# Binder chemistry along the long helix of IS2 OrfA

The site on IS2 OrfA, a protein of the IS3 family, posed a problem of mixed chemistry. Its nonpolar side chains lay along an exposed helix, interspersed with lysines, glutamates and amides. A binder had to cover the greasy surface while accommodating polar groups that are costly to remove from water.

Target sequence: MIDVLGPEKRRRRTTQEKIAIVQQSFEPGMTVSLVARQHGVAASQLFLWRKQYQEGSLTAVAAGEQVVPASELAAAMKQIKELQRLLGKKTMENELLKEAVEYGRAKK

The starting design was a 72-residue minibinder with two helices: MSRRGIYRGLARIKAGIRRIKTVRRDLRQEYRSLEASGGHPFAMGIVDATIAQVSRAIRADERFVRESEAAL

Modelled complex:
């Protein structure tokens, strides 16, 4: 059997994965060659991604890779904001209940 | 606050935990929807961070309830 896929499964990385790899390369104690080796990426490729990230163009490339219309993204962002609002409301309600329980136990 | 009042407060907190878990489930669905639509790194990152944050809050609330019940 011919090893068509190779050990690393030679698949296209999403822009989110590229950004994560770049961010790792900026952590203290990390080098481009170390991070590139860890992820099976050519060092020259990681240097290009770092430059794109620092210039903001890697984010622009991520937007260009999207197949979702702008109206669909806007609807998704609206839904995310609504869920975050509900989360904040319900979490705050629970914090107030916990404070009331603690006060009732201590006030005796 | 009476022992019965404390029990009632803990029951309300438990109900709140369940509602918070429902929001987390909806966030996970949104993540999968964004992923299936070709991916939106910024939006997916926000959802992922929010899920992590809420999961920590759920664990803290559950610990509070367990410890408070043990103290009754």
């Amino acid at each position: 059997m011919i090893d068509v896929l190779g050990p690393e499964k030679r698949r296209r990385r999403t822009t989110q994965e590229k950004i994560a790899i770049v961010q790792q390369s900026f952590e203290p104690g990390m080098t481009v060659s170390l991070v590139a080796r860890q992820h099976g990426v050519a060092a020259s490729q990681l240097f290009l991604w770092r430059k794109q990230y620092q210039e903001g163009s890697l984010t622009a490339v991520a937007a260009g890779e999207q197949v979702v219309p702008a109206s669909e993204l806007a609807a998704a962002m609206k839904q995310i904001k609504e869920l975050q609002r509900l989360l904040g409301k319900k979490t705050m309600e629970n914090e107030l209940l916990k404070e009331a329980v603690e006060y009732g136990r201590a006030k005796k | 606050m009476s022992r019965r009042g404390i029990y009632r407060g803990l029951a309300r907190i438990k109900a709140g935990i369940r509602r918070i878990k429902t929001v987390r489930r909806d966030l996970r669905q949104e993540y999968r929807s964004l992923e299936a639509s070709g991916g939106h790194p910024f939006a997916m990152g926000i959802v992922d961070a929010t899920i992590a944050q809420v999961s920590r809050a759920i664990r803290a609330d559950e610990r509070f309830v367990r410890e408070s019940e043990a103290a009754l």

All structures and outcomes described here were predicted by computation, and none was measured. Each mutant was built from and compared with the template, meaning the highest-ranked design at that point. Substitutions were always in the binder.

## The first helix

The first mutant combined Arg19 to Tyr with Glu30 to Trp. Arg19 had sat near the target's like-charged Lys90, and Glu30 had rested against target Ala76, Gln79 and Ile80. The pair ranked lower. The complex could not be modelled reliably, so there were no contacts to show which aromatic residue was responsible.

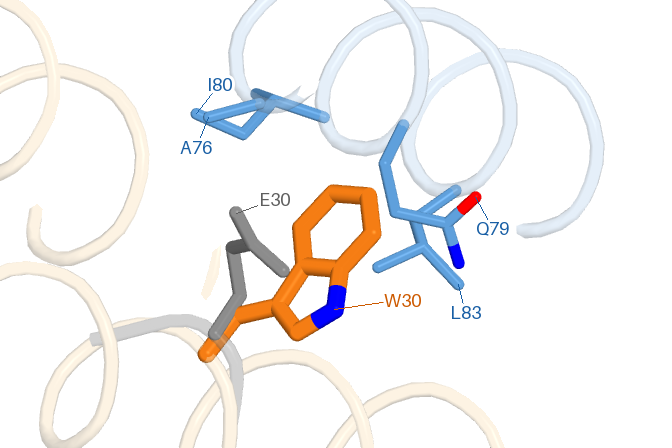
Glu30 to Trp is overlaid on the template's pose, with the old side chain in gray, the new one in orange, and target Ala76, Gln79, Ile80 and Leu83 in blue. Each close-up shows one of several predicted models, with close polar atoms joined by dashes; the discussion ignores those that don't recur across predictions.

Gly9 to Leu was paired with Glu30 to Ile. Gly9 had only grazed target Val101, while Glu30 lay on the patch around target Ile80. This mutant ranked far higher and became the template. Leu9 covered target Ala100 and Val101, the binder's Leu10 also reached Val101, and Ile30 met target Gln79 and Ile80. Both substitutions plausibly buried more nonpolar surface, and replacing glycine may have steadied the helix, but their contributions were not separated.

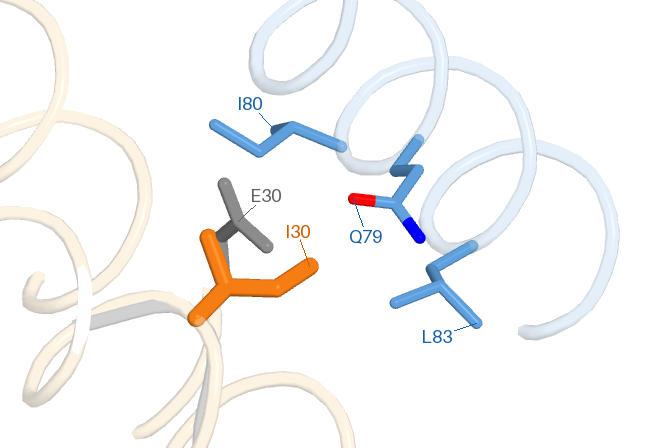
Glu30 to Ile is shown with target Gln79, Ile80 and Leu83.

## The ends of the second helix

Met44 to Glu and Phe64 to Thr altered opposite ends of the binder's second helix. Met44 had no consistent partner, whereas Phe64 lay against target Lys98, Val101 and Glu102. Together they were predicted to weaken binding greatly. No dependable pose emerged, although the earlier contacts made loss of the ring the likelier cause.

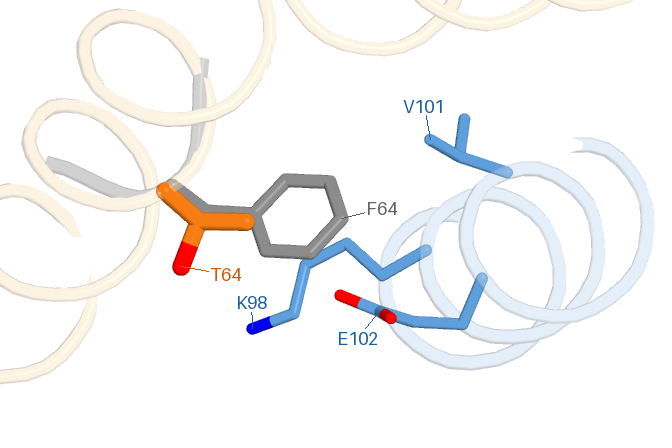
Phe64 to Thr is overlaid on the template's pose beside target Lys98, Val101 and Glu102.

Phe64 to Asp replaced the same ring with no accompanying substitution. It ranked far lower, and the binder's placement was again uncertain. A short carboxylate probably could not cover target Val101 or the hydrocarbon stem of Lys98, and it may have been repelled by Glu102.

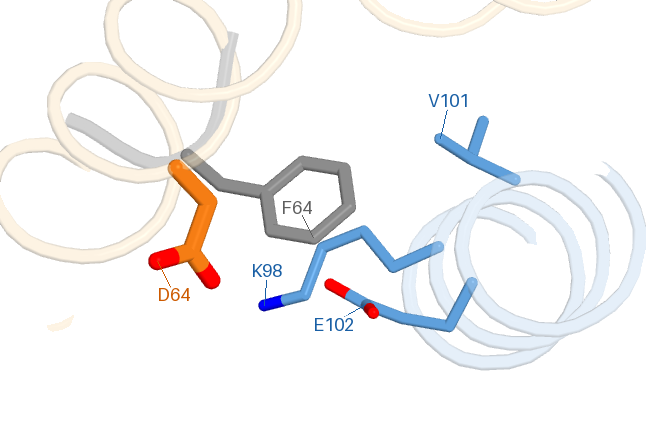
Phe64 to Asp is overlaid on the template's pose near target Lys98, Val101 and Glu102.

## Along the first helix and around the turn

Arg19 to Asp reversed the binder's positive charge next to target Lys90. The substitution was predicted to strengthen binding and was carried forward with Leu9 and Ile30. Asp19 lay against Lys90 and formed a salt bridge with it, so the gain most likely came from exchanging repulsion for attraction.

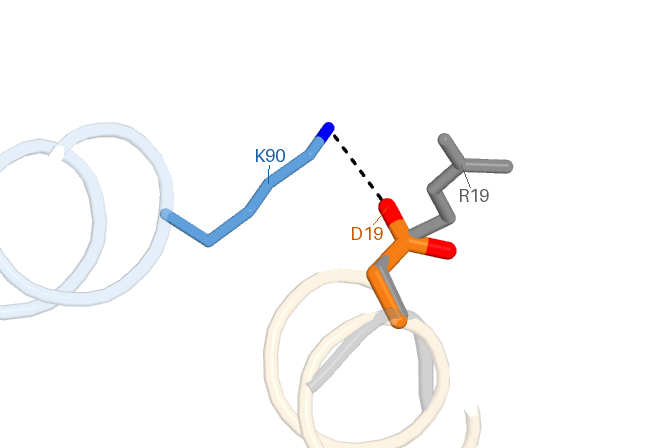
Arg19 to Asp is shown opposite target Lys90.

Leu10 to Met put a more flexible side chain where leucine had touched target Val101. The ranking hardly moved, and the template was kept. Met10 held the same contact, suggesting that either nonpolar residue served. Elsewhere, binder Thr50 gained a hydrogen bond to target Gln23, and binder Gln53 and Ala60 met target Gln23 and Pro28 respectively, without evident benefit.

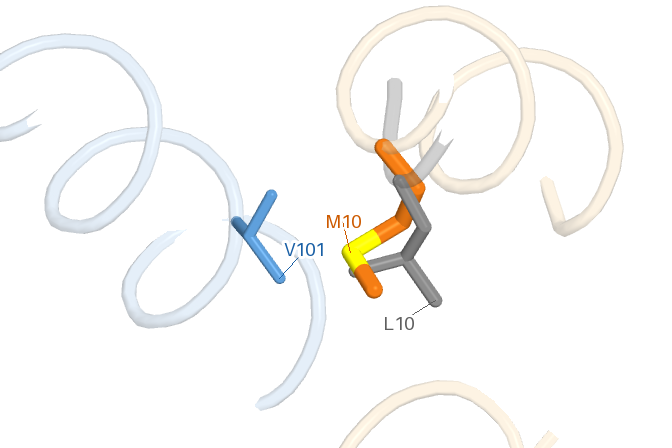
Leu10 to Met appears beside target Val101.

Ile30 to Trp came with Phe42 to Gln, early in the second helix. Ile30 had contacted target Gln79 and Ile80, and Phe42 had touched target Gln16. The mutant ranked below the template. In a shifted pose, Trp30 added target Ala76 to its contacts and binder Val23 reached target Leu87, but Gln42 found no lasting partner. The bulky indole may have displaced the binder, though neither substitution was tested alone.

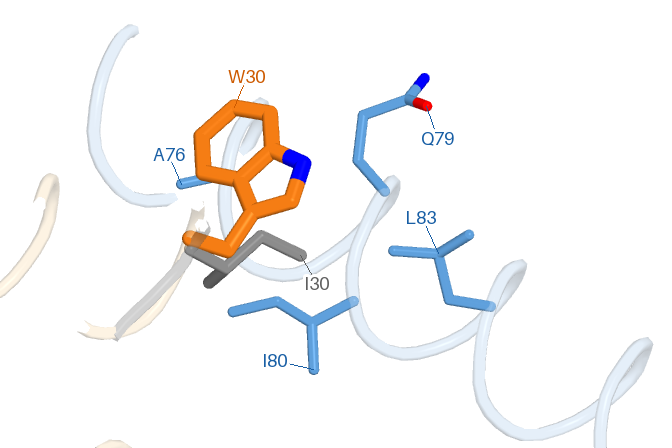
Ile30 to Trp is drawn with target Ala76, Gln79, Ile80 and Leu83.

Arg12 to Asp and Ser37 to Glu added two acids to the first helix. Arg12 had leaned on target Leu97, and Ser37 had just brushed target Glu72. Predicted binding weakened sharply. Asp12 still touched Leu97, but Glu37 sat near the like charge of Glu72, and binder Leu34 lost contact with target Ala76. Repulsion may have lifted that end of the helix, and the short aspartate may also have covered Leu97 less well.

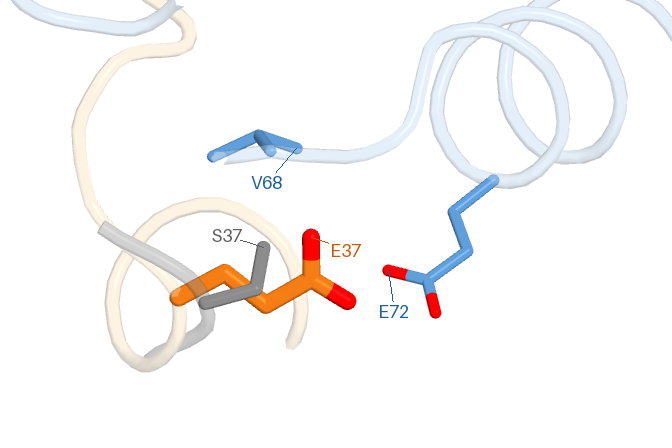
Ser37 to Glu is shown near target Val68 and Glu72.

## The nonpolar patches and their rim

Arg12 to Leu was combined with Phe64 to Gln. The arginine had touched target Leu97, and the ring had spanned target Lys98, Val101 and Glu102. This combination ranked lower. Leu12 retained its contact, while Gln64 touched only Lys98, against which binder Asp61 now also settled. Uncovering Val101 was a plausible cost, consistent with the earlier ring replacements, but an effect of Leu12 could not be excluded.

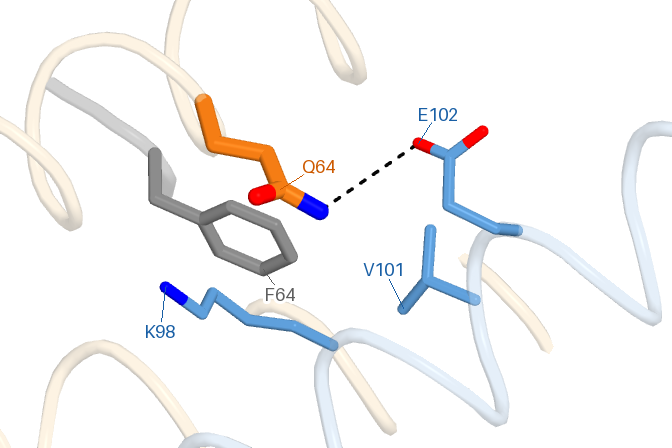
Phe64 to Gln appears with target Lys98, Val101 and Glu102.

Leu9 to Tyr and Val47 to Glu changed one residue in each helix. Leu9 had covered target Ala100 and Val101, and Val47 had met target Ile80. The prediction was for weaker binding. The binder moved, with Tyr9 extending to target Leu97 and binder Val23 and Leu27 reaching target Leu87 and Ile80 respectively. However, Glu47 made no stable contact, and binder Thr50 lost its hydrogen bond to target Gln84. A charge facing Ile80 may have outweighed the added packing, though the tyrosine could also have contributed.

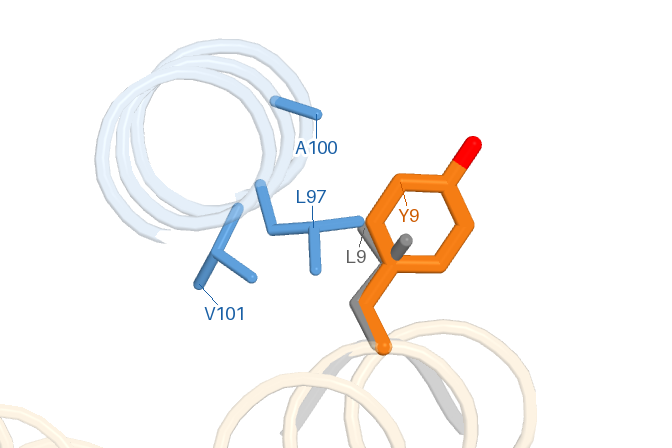
Leu9 to Tyr is drawn beside target Leu97, Ala100 and Val101.

Gln53 to Asn shortened a second-helix amide that had only skimmed target Phe26. Predicted binding was essentially unchanged, and Gln53 stayed. Asn53 had no regular contact with the target, suggesting that the original one had contributed little.

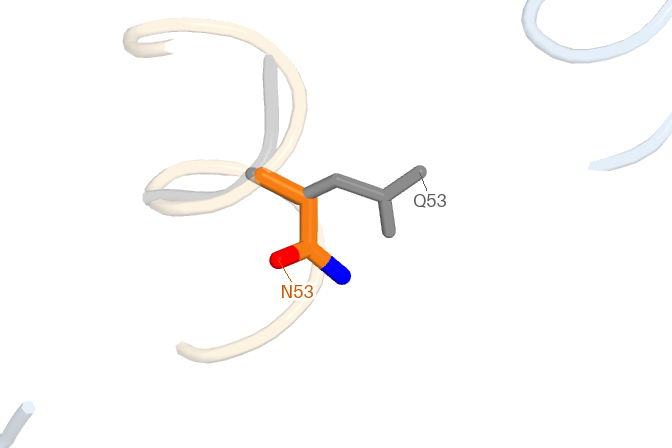
Gln53 to Asn is shown with no target residue close enough to draw.

## The surface around target Asn94

Ile13 to His and Asp61 to Tyr altered one site from both helices. Ile13 had packed against target Leu97 and Lys98, with a backbone hydrogen bond to Asn94. Asp61 had hydrogen-bonded to target Asn94 and formed a salt bridge with Lys98, despite lying near Glu95. The mutant ranked lower.

His13 hydrogen-bonded to both the backbone and side chain of target Asn94, while Tyr61 lay across target Asn94, Glu95 and Lys98 and hydrogen-bonded to Glu95. Binder Ile20 and Val23 gained contacts too. These additions apparently did not repay the loss of the salt bridge and of position 13's contact with Leu97, perhaps because exposed hydrogen bonds must compete with water.

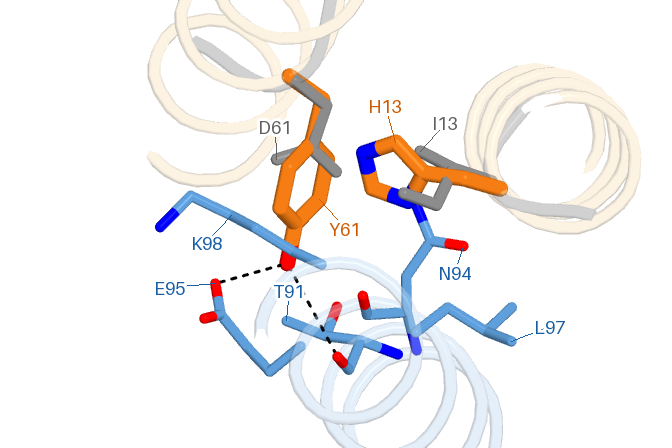
Ile13 to His and Asp61 to Tyr are shown among target Thr91, Asn94, Glu95, Leu97 and Lys98.

Ile13 to Gln, made alone, put an amide where isoleucine had met target Asn94, Leu97 and Lys98. It was predicted to weaken binding greatly. Gln13 kept only the Leu97 contact, and binder Asp61 lost its hydrogen bond to Asn94. The branched nonpolar side chain had probably both supplied packing and held the neighbouring polar groups in register.

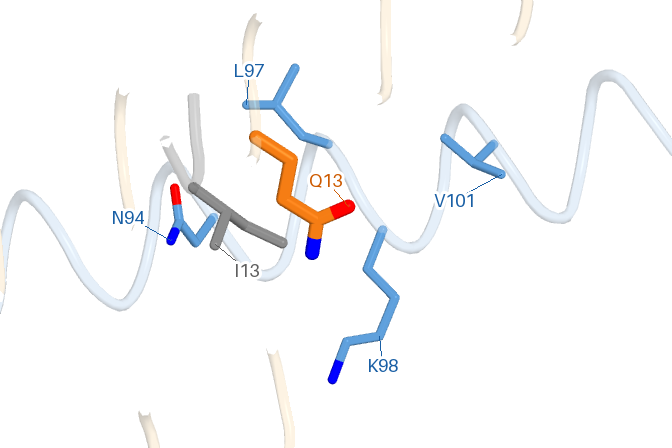
Ile13 to Gln appears with target Asn94, Leu97, Lys98 and Val101.

## The start of the second helix

Phe42 to Arg placed a charge where the ring had touched target Gln16. The mutant ranked about level with the template and was not adopted. Arg42 had no persistent partner, which suggested that the Gln16 contact was dispensable.

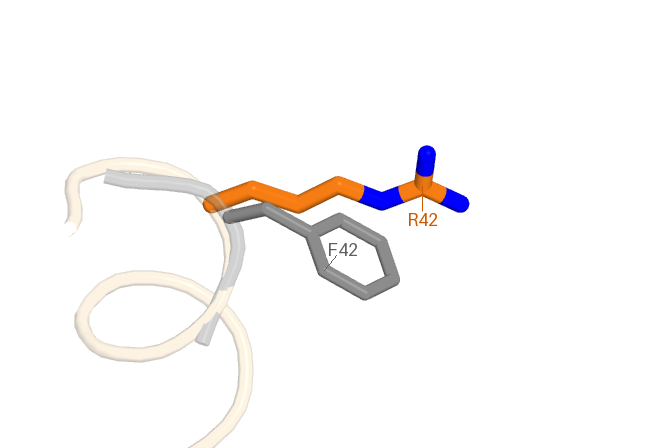
Phe42 to Arg is shown without any target residue in drawing range.

Phe42 to Met exchanged that ring beside target Gln16 for a flexible nonpolar chain. This too left predicted binding about the same, and Phe42 remained. Met42 touched the target's Ala60 instead. Such tolerance made Trp30 the likelier cause of the earlier decline when it was paired with Gln42.

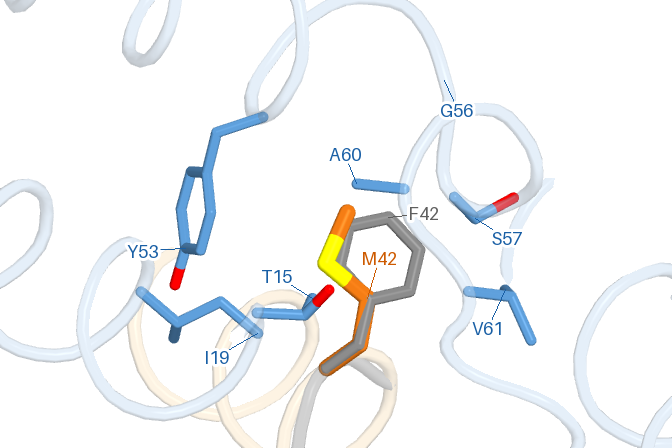
Phe42 to Met is drawn with target Thr15, Ile19, Tyr53, Gly56, Ser57, Ala60 and Val61.

## The target helix from Leu87 to Arg105

Ile13 to Gly was paired with Ser68 to Ala. Ile13 had engaged target Asn94, Leu97 and Lys98, whereas Ser68, late in the second helix, had scarcely reached target Val101 and Arg105. The mutant ranked far lower and gave no trustworthy pose. Glycine removed the packing side chain and may have loosened the helix, a reading consistent with Ile13 to Gln, although the effect of Ala68 was not isolated.

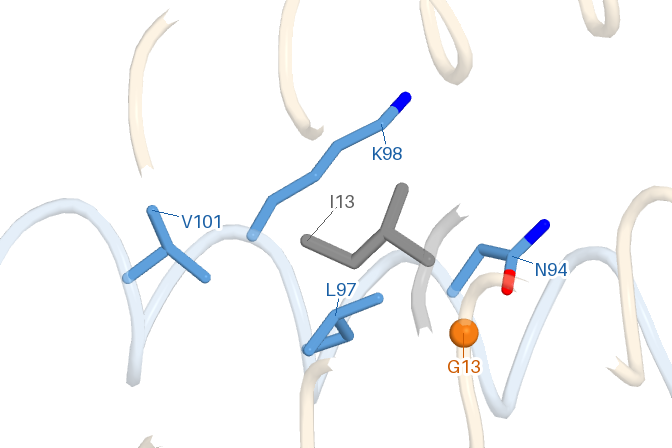
Ile13 to Gly is shown with target Asn94, Leu97, Lys98 and Val101.

Val54 to Ala and Phe64 to Tyr both lay in the second helix. Val54 had touched target Leu87, and Phe64 had covered target Lys98, Val101 and Glu102. The pair ranked higher and became the template. Ala54 still met Leu87, while Tyr64 kept a ring against Lys98 and Val101 and added hydrogen bonds to Glu102 and the backbone of Lys98.

Elsewhere, binder Met1 gained a main-chain hydrogen bond with target Gly104, binder Ile13 and Gln53 packed against target Asn94 and Leu87 respectively, and binder Leu10 left Val101. Adding a hydroxyl without sacrificing the ring was a plausible benefit, but the smaller Ala54 may also have let the helices settle, so the credit belonged to the pair.

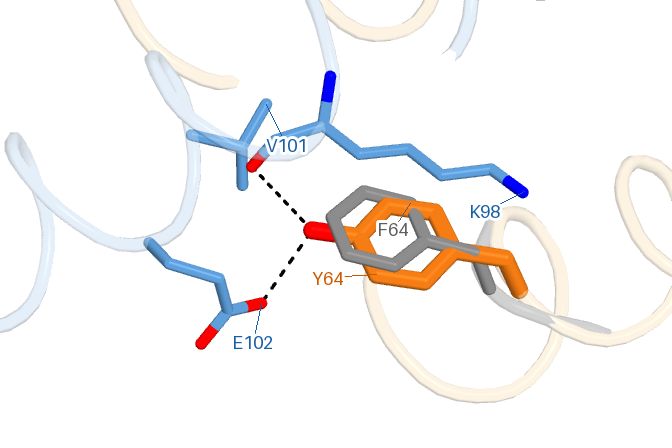
Phe64 to Tyr appears beside target Lys98, Val101 and Glu102.

## The whole interface

The best design carried Gly9 to Leu, Arg19 to Asp, Glu30 to Ile, Val54 to Ala and Phe64 to Tyr. It ranked far higher than the start, and its interface was predicted with confidence.

Final sequence: MSRRGIYRLLARIKAGIRDIKTVRRDLRQIYRSLEASGGHPFAMGIVDATIAQASRAIRADERYVRESEAAL

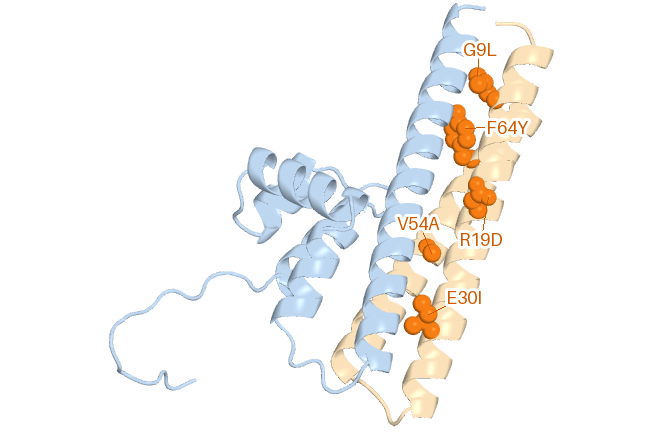
The final complex is shown with the target in pale blue, the binder in pale orange, and the side chains that differ from the start as orange spheres.

The predictions favored nonpolar cover for the target's Leu97, Ala100, Val101 and the stem of Lys98. The clearest needs were isoleucine at binder position 13 and an aromatic ring at 64, since single polar replacements at either ranked far lower. Leu9 with Ile30, and Tyr64 with Ala54, were favored as pairs. Binder Ile30 and Val47 gave target Ile80 a similar cover of medium-sized aliphatic side chains.

Beside that packing, the predictions favored acids facing the target's lysines: Asp19 opposite Lys90, which was tested alone, and less certainly Asp61 opposite Lys98. Binder positions 10, 42 and 53 tolerated the single substitutions tried. The predictions argued against polar residues or glycine at 13 and against losing the ring at 64. On the weaker evidence of paired substitutions, they also disfavored tryptophan at 30, replacing Arg12, and placing an acid opposite target Glu72 or Ile80.